# Reshaping a minibinder against a bacterial thioesterase

A methionine reaches out from a helix in the middle of this binding site, with a glycine-rich stretch on one side and a strand on the other. It belongs to our target, a long-chain acyl-CoA thioesterase of the BFIT_BACH family from Geobacteraceae. All structures and outcomes here come from computer modelling, and none has been checked at the bench.

The target, possibly one domain of the full protein: MNRDWTLIETLLPQDTNSAGNIFGGVLMSLMDKAAAITAWRYARCDMVTAGAEEIAFIRPVHVGEVVKVEARVVCTGRTSIDMAVMVEAEDVFTGQSYEAARGYFTMVALDKGGKPTEVPPWEPRTEEERRRCEASGERRARRRERK

The starting binder, 94 residues long: GKRVYRFSGMTLEIDEVSEVNAEELIEEVEEFVEEHEDDDDVEEVAKKLEKMLKKKGLNLKVKVRYMSIKFFLLVIKVVLIDYLRYLFELQYHR

Backbone model:
Amino acid sequence: MNRDWTLIETLLPQDTNSAGNIFGGVLMSLMDKAAAITAWRYARCDMVTAGAEEIAFIRPVHVGEVVKVEARVVCTGRTSIDMAVMVEAEDVFTGQSYEAARGYFTMVALDKGGKPTEVPPWEPRTEEERRRCEASGERRARRRERK
Amino acid sequence: GKRVYRFSGMTLEIDEVSEVNAEELIEEVEEFVEEHEDDDDVEEVAKKLEKMLKKKGLNLKVKVRYMSIKFFLLVIKVVLIDYLRYLFELQYHR
């Protein structure tokens, strides 16, 4: 039901380095925000970011471009929600857009006492969604084995 | 100048107090991240990082509500290395 969310932002000159490119930390904070809002809307409880994997900054984002950050649910564990996050940048004068960054975020749901709580199970609706959910579960399993 | 980064469960404030050796500090940050990968007390690790950076001319203030050590260290690596590369560019192009 509440499976995705998109943030749309314009960025300020102070968010850029000397070459006019947006700092990666600014993009990552927007990605985290989109993931948190999506998870909150999905499970209606407090959320914390447990981890992020496969973060890629693909192309620089420049001052004056519009940033669209889409986060969507990929899979759930018992108390966790796996999110795919993509950043798209658009030149407002030409209308050209491109993928600027992507990554996977794992959010953990918390109850009022600050302890992990169960989330509604997410069910894939297509074979493609099923494959992505299975890949997400494999990433979770590898994290636990590395303890 | 002073920069603020906001994440779910954490806020970072970073400011250059005195001129830093950006290239050297990047290496020190990477070593710090590797050294603390297995720690479990984010607040203690954050305080150690703040002290290390302050000695080098960089004021970092970390406020944590809830965060895993793995995500904390990832954020630190992304934010600090990017900021230090920016400082290096400013020093080089002056």

Each mutant carries two replacements in the binder and is compared with the parent, the best design so far.

## 1. What do Y5D and L74H do to the starting design?

Prediction: The pair is very likely harmful, as the model cannot place this mutant on the target with confidence.

In the parent, Y5 on the first strand covers the target's G25 and V26, while L74 on the third helix touches that methionine, M28. Both replacements put polar groups against nonpolar surface, a plausible cost in either place.

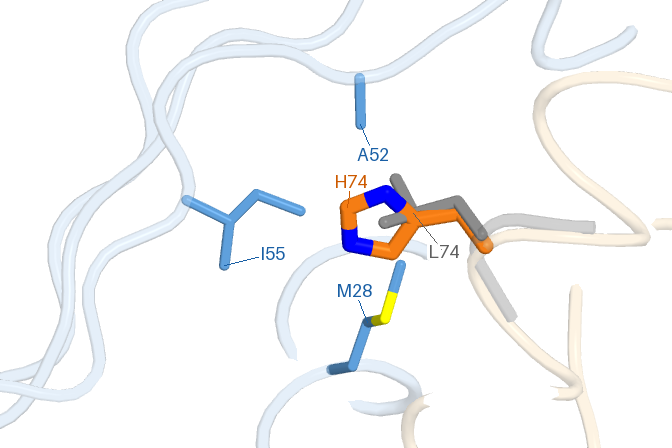
L74H beside the target's M28, A52 and I55, with the old side chain gray, the new one orange and target residues blue. Each close-up shows one of several predicted models, with close polar atoms joined by dashes; the text counts only contacts that most of the models share.

## 2. How does the binder take R3H and R65K?

Prediction: Together they are harmless but bring no gain, so the parent stays.

On the first strand, H3 still leans on the target's F23 but lacks R3's hydrogen bond to the Q14 backbone. In a loop, K65 gives up R65's salt bridge to the target's D46. Neither polar link seems essential, perhaps because water competes well for such groups.

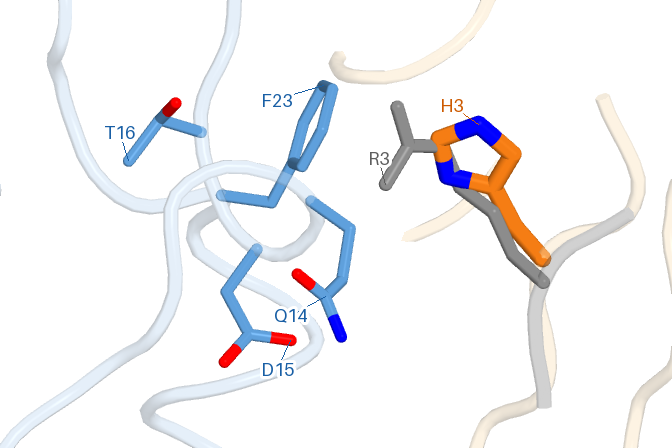
R3H with the target's Q14, D15, T16 and F23.

## 3. What comes of S8A with K70D?

Prediction: This combination is helpful, and the mutant becomes the parent.

Loop residue S8 uses its hydroxyl to bond with the target's D32 and T49. A8 keeps a backbone bond to D32, touches V48 and pairs backbone to backbone with T49, so a small side chain may let the loop settle closer. On the third helix, K70 only grazes the target's R143, and D70 has no stable partner. Removing a positive charge near an arginine could also contribute.

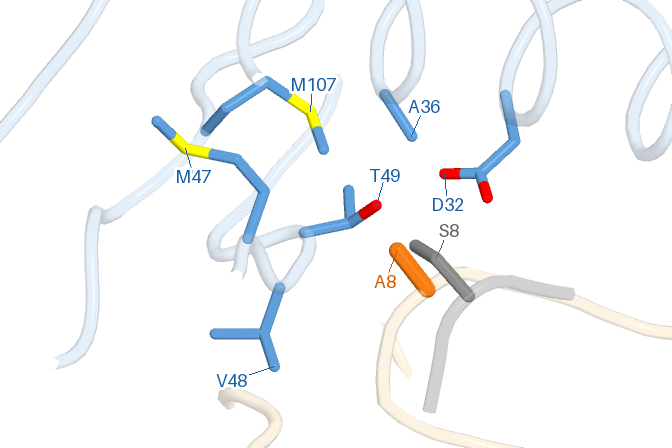
S8A among the target's D32, A36, V48 and T49.

## 4. Where do R6E and A8D lead?

Prediction: They prove harmful in the model.

D8 retains the backbone bond to the target's D32 and reaches A36, but loses V48 and T49. It also sets one carboxylate near another, which probably costs something. Strand position 6 only skims the target with either side chain, and the binder's R65 loses its salt bridge.

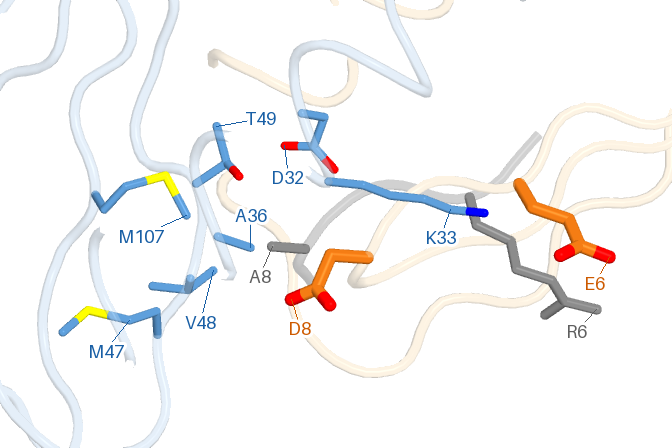
A8D and R6E near the target's D32, K33, A36, V48 and T49.

## 5. What happens with F71Q and D82S?

Prediction: The effect is severely harmful, leaving no reliable model of the complex.

Both positions lie on the third helix. The parent's F71 nestles among the target's M28, T49, G51, A52 and F105, a largely nonpolar pocket that glutamine should fill poorly. D82 rests against F23 and bonds to the G24 backbone, which serine may be too short to reach. Either loss could be responsible.

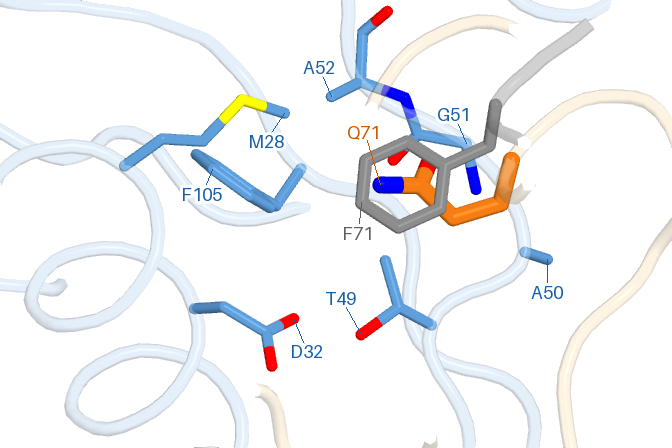
F71Q with the target's M28, T49, G51, A52 and F105.

## 6. How about F7I alongside Y86A?

Prediction: This mutant has no trustworthy placement, and the change is strongly harmful.

Two rings go at once. In the parent, loop residue F7 lies across the target's M28, S29 and D32, and Y86 on the third helix meets N17 and F23. The smaller replacements would presumably cover less of both patches.

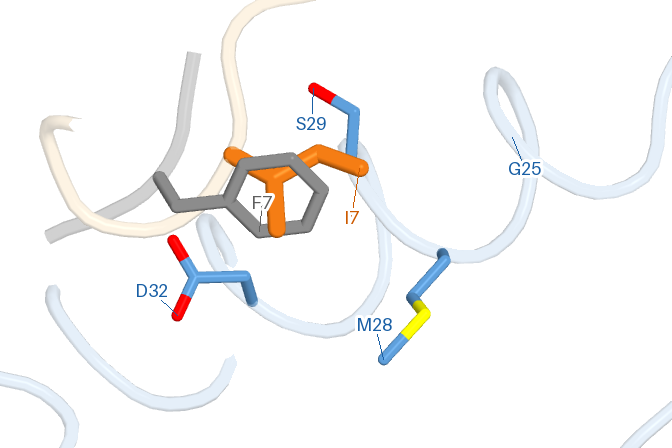
F7I next to the target's G25, M28, S29 and D32.

## 7. What follows from G9N and D82E?

Prediction: The result is helpful, and both replacements carry forward.

Where G9 merely brushes the target's V48, N9 hydrogen bonds to the M47 backbone. E82, one carbon longer than aspartate, stays against F23 and bonds to the backbones of both G24 and G25. Exposed backbone NH groups make natural partners for a carboxylate. The binder's Y66 also gains contact with G114, and the credit cannot be divided from this mutant alone.

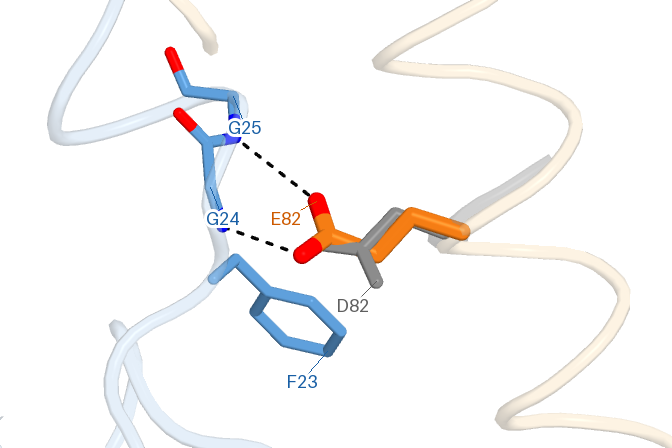
D82E at the target's F23, G24 and G25.

## 8. What is the effect of Y66L plus F71L?

Prediction: The two leucines are a harmful combination.

Loop residue Y66 spans the target's V48, L110 and G114. L66 keeps only V48 of these, though it adds a backbone bond to T49. L71 touches just T49, leaving the rest of F71's pocket. The new side chains are hydrophobic, so the likely shortfall is in size and shape.

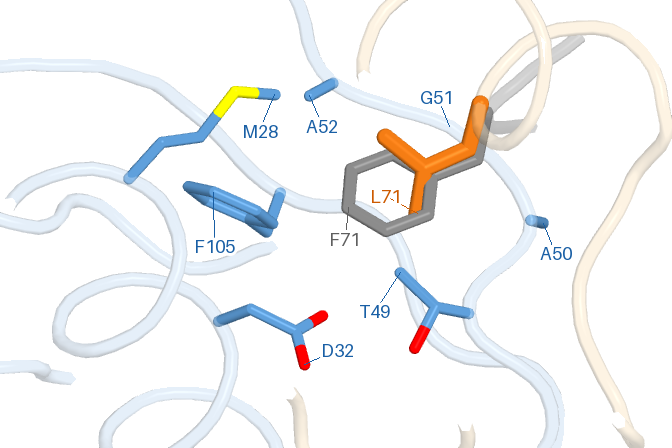
F71L amid the target's M28, D32, T49, G51, A52 and F105.

## 9. How do A8P and E82D play out?

Prediction: Harmful, compared with the parent.

P8 touches the target's D32, K33 and A36, but proline has no backbone NH to donate, and A8's bond to D32 disappears. D82 still bonds to G24 but no longer to G25. Each replacement thus removes a hydrogen bond, and both may matter.

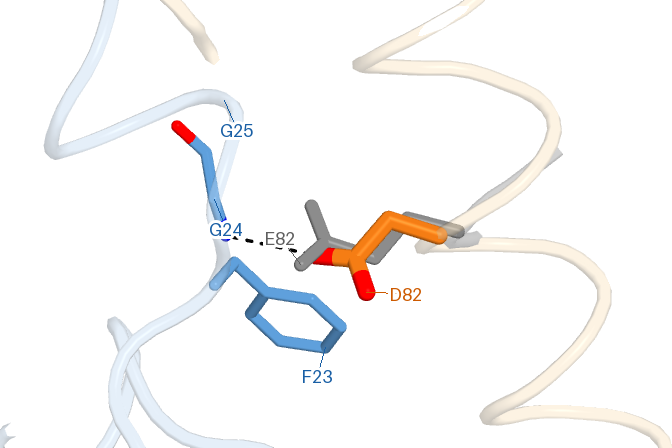
E82D beside the target's F23, G24 and G25.

## 10. What do Y5F and V79K bring?

Prediction: They are very harmful, and the model finds no convincing way to dock the mutant.

Y5F removes only a hydroxyl from the ring covering the target's G25 and V26. V79, on the third helix, just grazes G25, so lysine there may crowd a long, charged side chain into the interface. That is the more tempting explanation, but the hydroxyl's role remains untested on its own.

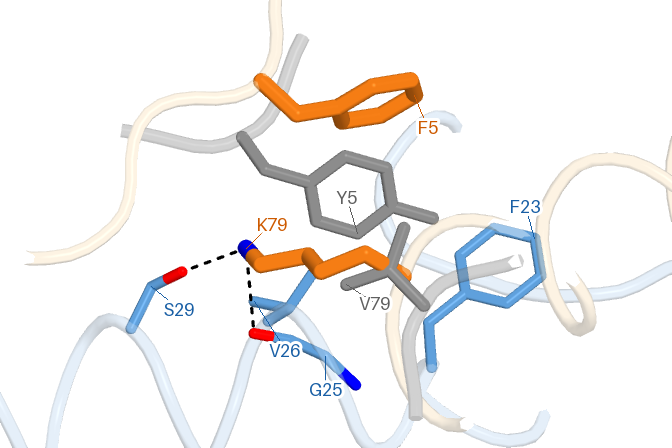
V79K and Y5F around the target's F23, G25, V26 and S29.

## 11. What if V42A accompanies E82D?

Prediction: The outcome is harmful.

Position 42, on the second helix, has no lasting contact with the target as valine or alanine. D82 keeps its bond to the target's G24 but loses G25 and F23. Taken with mutants 7 and 9, this suggests that glutamate's reach matters, although V42A could also loosen the binder's own fold.

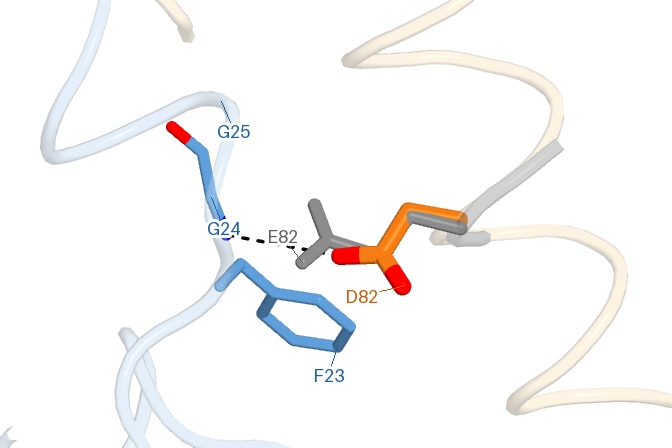
E82D facing the target's F23, G24 and G25.

## 12. How does F7I fare with D70S?

Prediction: This pairing is markedly harmful.

I7 holds the target's M28 and S29 but misses D32. Its neighbours make some new contacts, yet Y5 leaves V26, N9 loses its bond to M47 and R65 parts from D46. D70 only skims A50 in the parent, and S70 has no regular contact. Both F7I mutants do badly, hinting that the flat ring helps seat the whole loop.

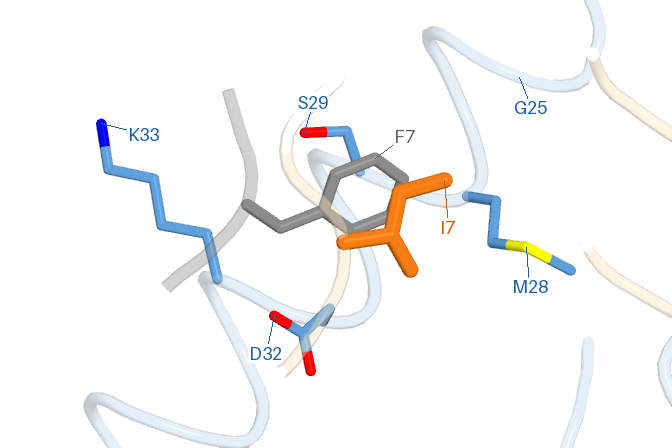
F7I against the target's G25, M28, S29, D32 and K33.

## 13. What changes with R3W and Y66F?

Prediction: On balance, the replacements are harmful.

W3 lies against the target's Q14 and F23 without R3's hydrogen bond. F66 keeps V48 and L110 but loses G114, and the neighbouring R65 drops its salt bridge. Mutant 2 tolerates losing those same polar links, so suspicion falls on tryptophan's bulk or the missing tyrosine hydroxyl.

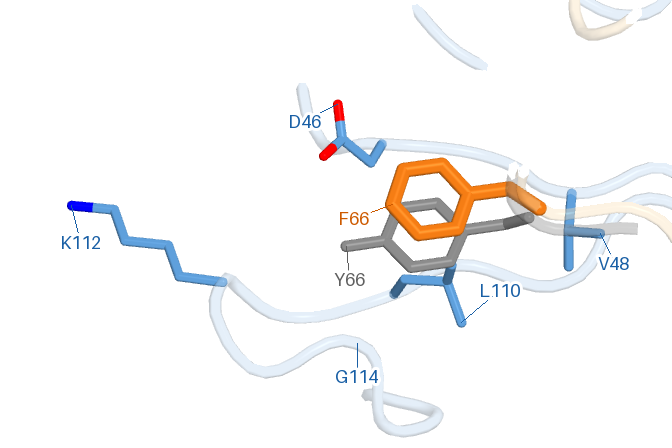
Y66F with the target's D46, V48, L110, K112 and G114.

## 14. What is the verdict on F7Y with R65K?

Prediction: The model rates the pair harmful.

Y7 keeps F7's contacts and adds a hydrogen bond to the target's G25 backbone, while K65 lets go of D46. Elsewhere, F71 loses M28, L74 loses A52 and Y66 loses G114. Since R65K is tolerated in mutant 2, the added hydroxyl is the likelier cause, perhaps by nudging the binder out of position.

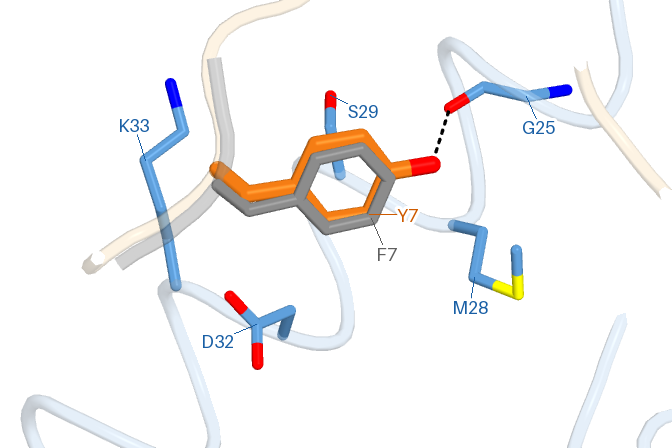
F7Y near the target's G25, M28, S29 and D32.

## 15. Where do Y5R and E89L leave the binder?

Prediction: They leave it far behind the parent, a heavily harmful change.

R5 touches the target's V26 but not G25, and the binder's R3 slips off F23. Late in the third helix, E89 has no persistent contact in this parent, and L89 only brushes S18. The larger disturbance is around position 5, where a flexible, charged chain probably substitutes poorly for a ring.

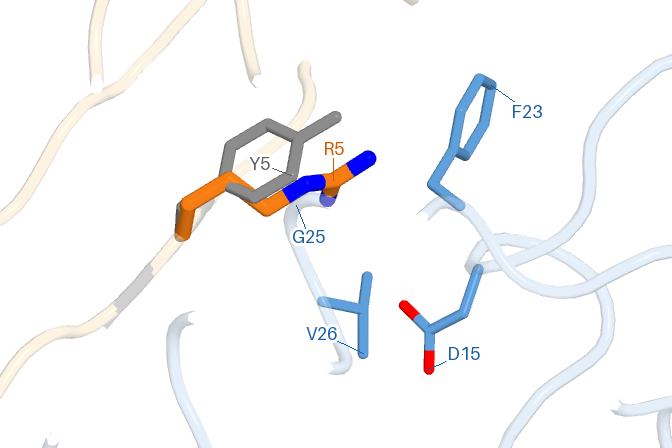
Y5R by the target's D15, F23, G25 and V26.

## 16. What results from E19D and V78F?

Prediction: These replacements are helpful, giving a new parent.

Loop position 19 stays clear of the target either way. On the third helix, F78 keeps V78's contacts with the target's M28 and F57 and extends over G24 and G25, where the lack of side chains leaves room for a ring. F71 gives up M28, while Y66 gains D46 and D70 gains K147. V78F is the probable source of the gain, though it is not tested alone.

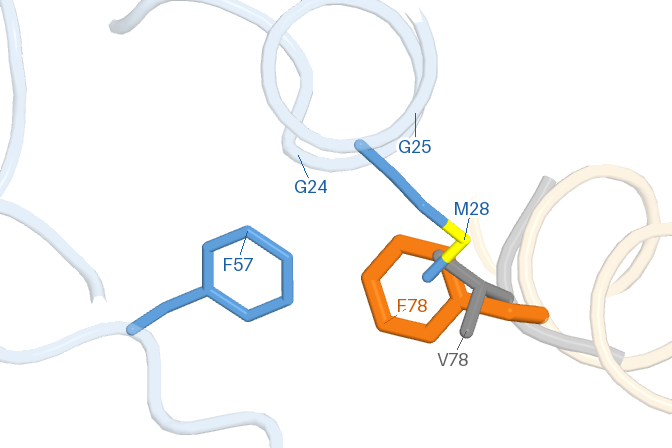
V78F among the target's G24, G25, M28 and F57.

## What does this target want?

Mutant 16 is the best design overall, carrying S8A, G9N, E19D, K70D, V78F and D82E. Its modelled interface is confident, and its predicted binding is far better than the starting design's.

The final sequence: GKRVYRFANMTLEIDEVSDVNAEELIEEVEEFVEEHEDDDDVEEVAKKLEKMLKKKGLNLKVKVRYMSIDFFLLVIKFVLIEYLRYLFELQYHR

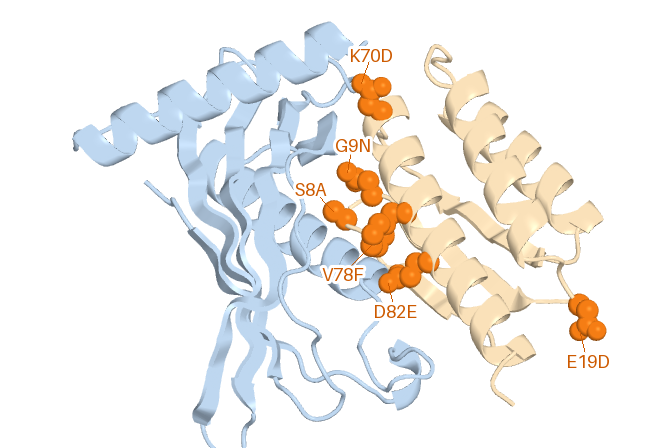
The final complex, with the target pale blue, the binder pale orange and side chains that differ from the start as orange spheres.

The predictions favor aromatic rings around the target's M28 helix: binder Y5 over G25 and V26, F7 across M28, S29 and D32, F71 in the pocket by F105, and F78 between the glycines and F57. L74 adds nonpolar contact with M28. On the flanks, Y66 covers V48 and L110, and Y86 meets F23.

Among polar contacts, the models favor bonds involving backbone: a glutamate at binder position 82 to reach the target's G24 and G25, asparagine at 9 for M47, and a small alanine at 8 with its NH free for D32. The binder's D70 ends up paired with K147, while R3 and R65 look more negotiable.

With the caveat that every replacement comes in a pair, the predictions argue against trading the established rings for smaller or charged side chains, adding a hydroxyl at 7, putting aspartate or proline at 8, placing lysine at 79, or shortening E82.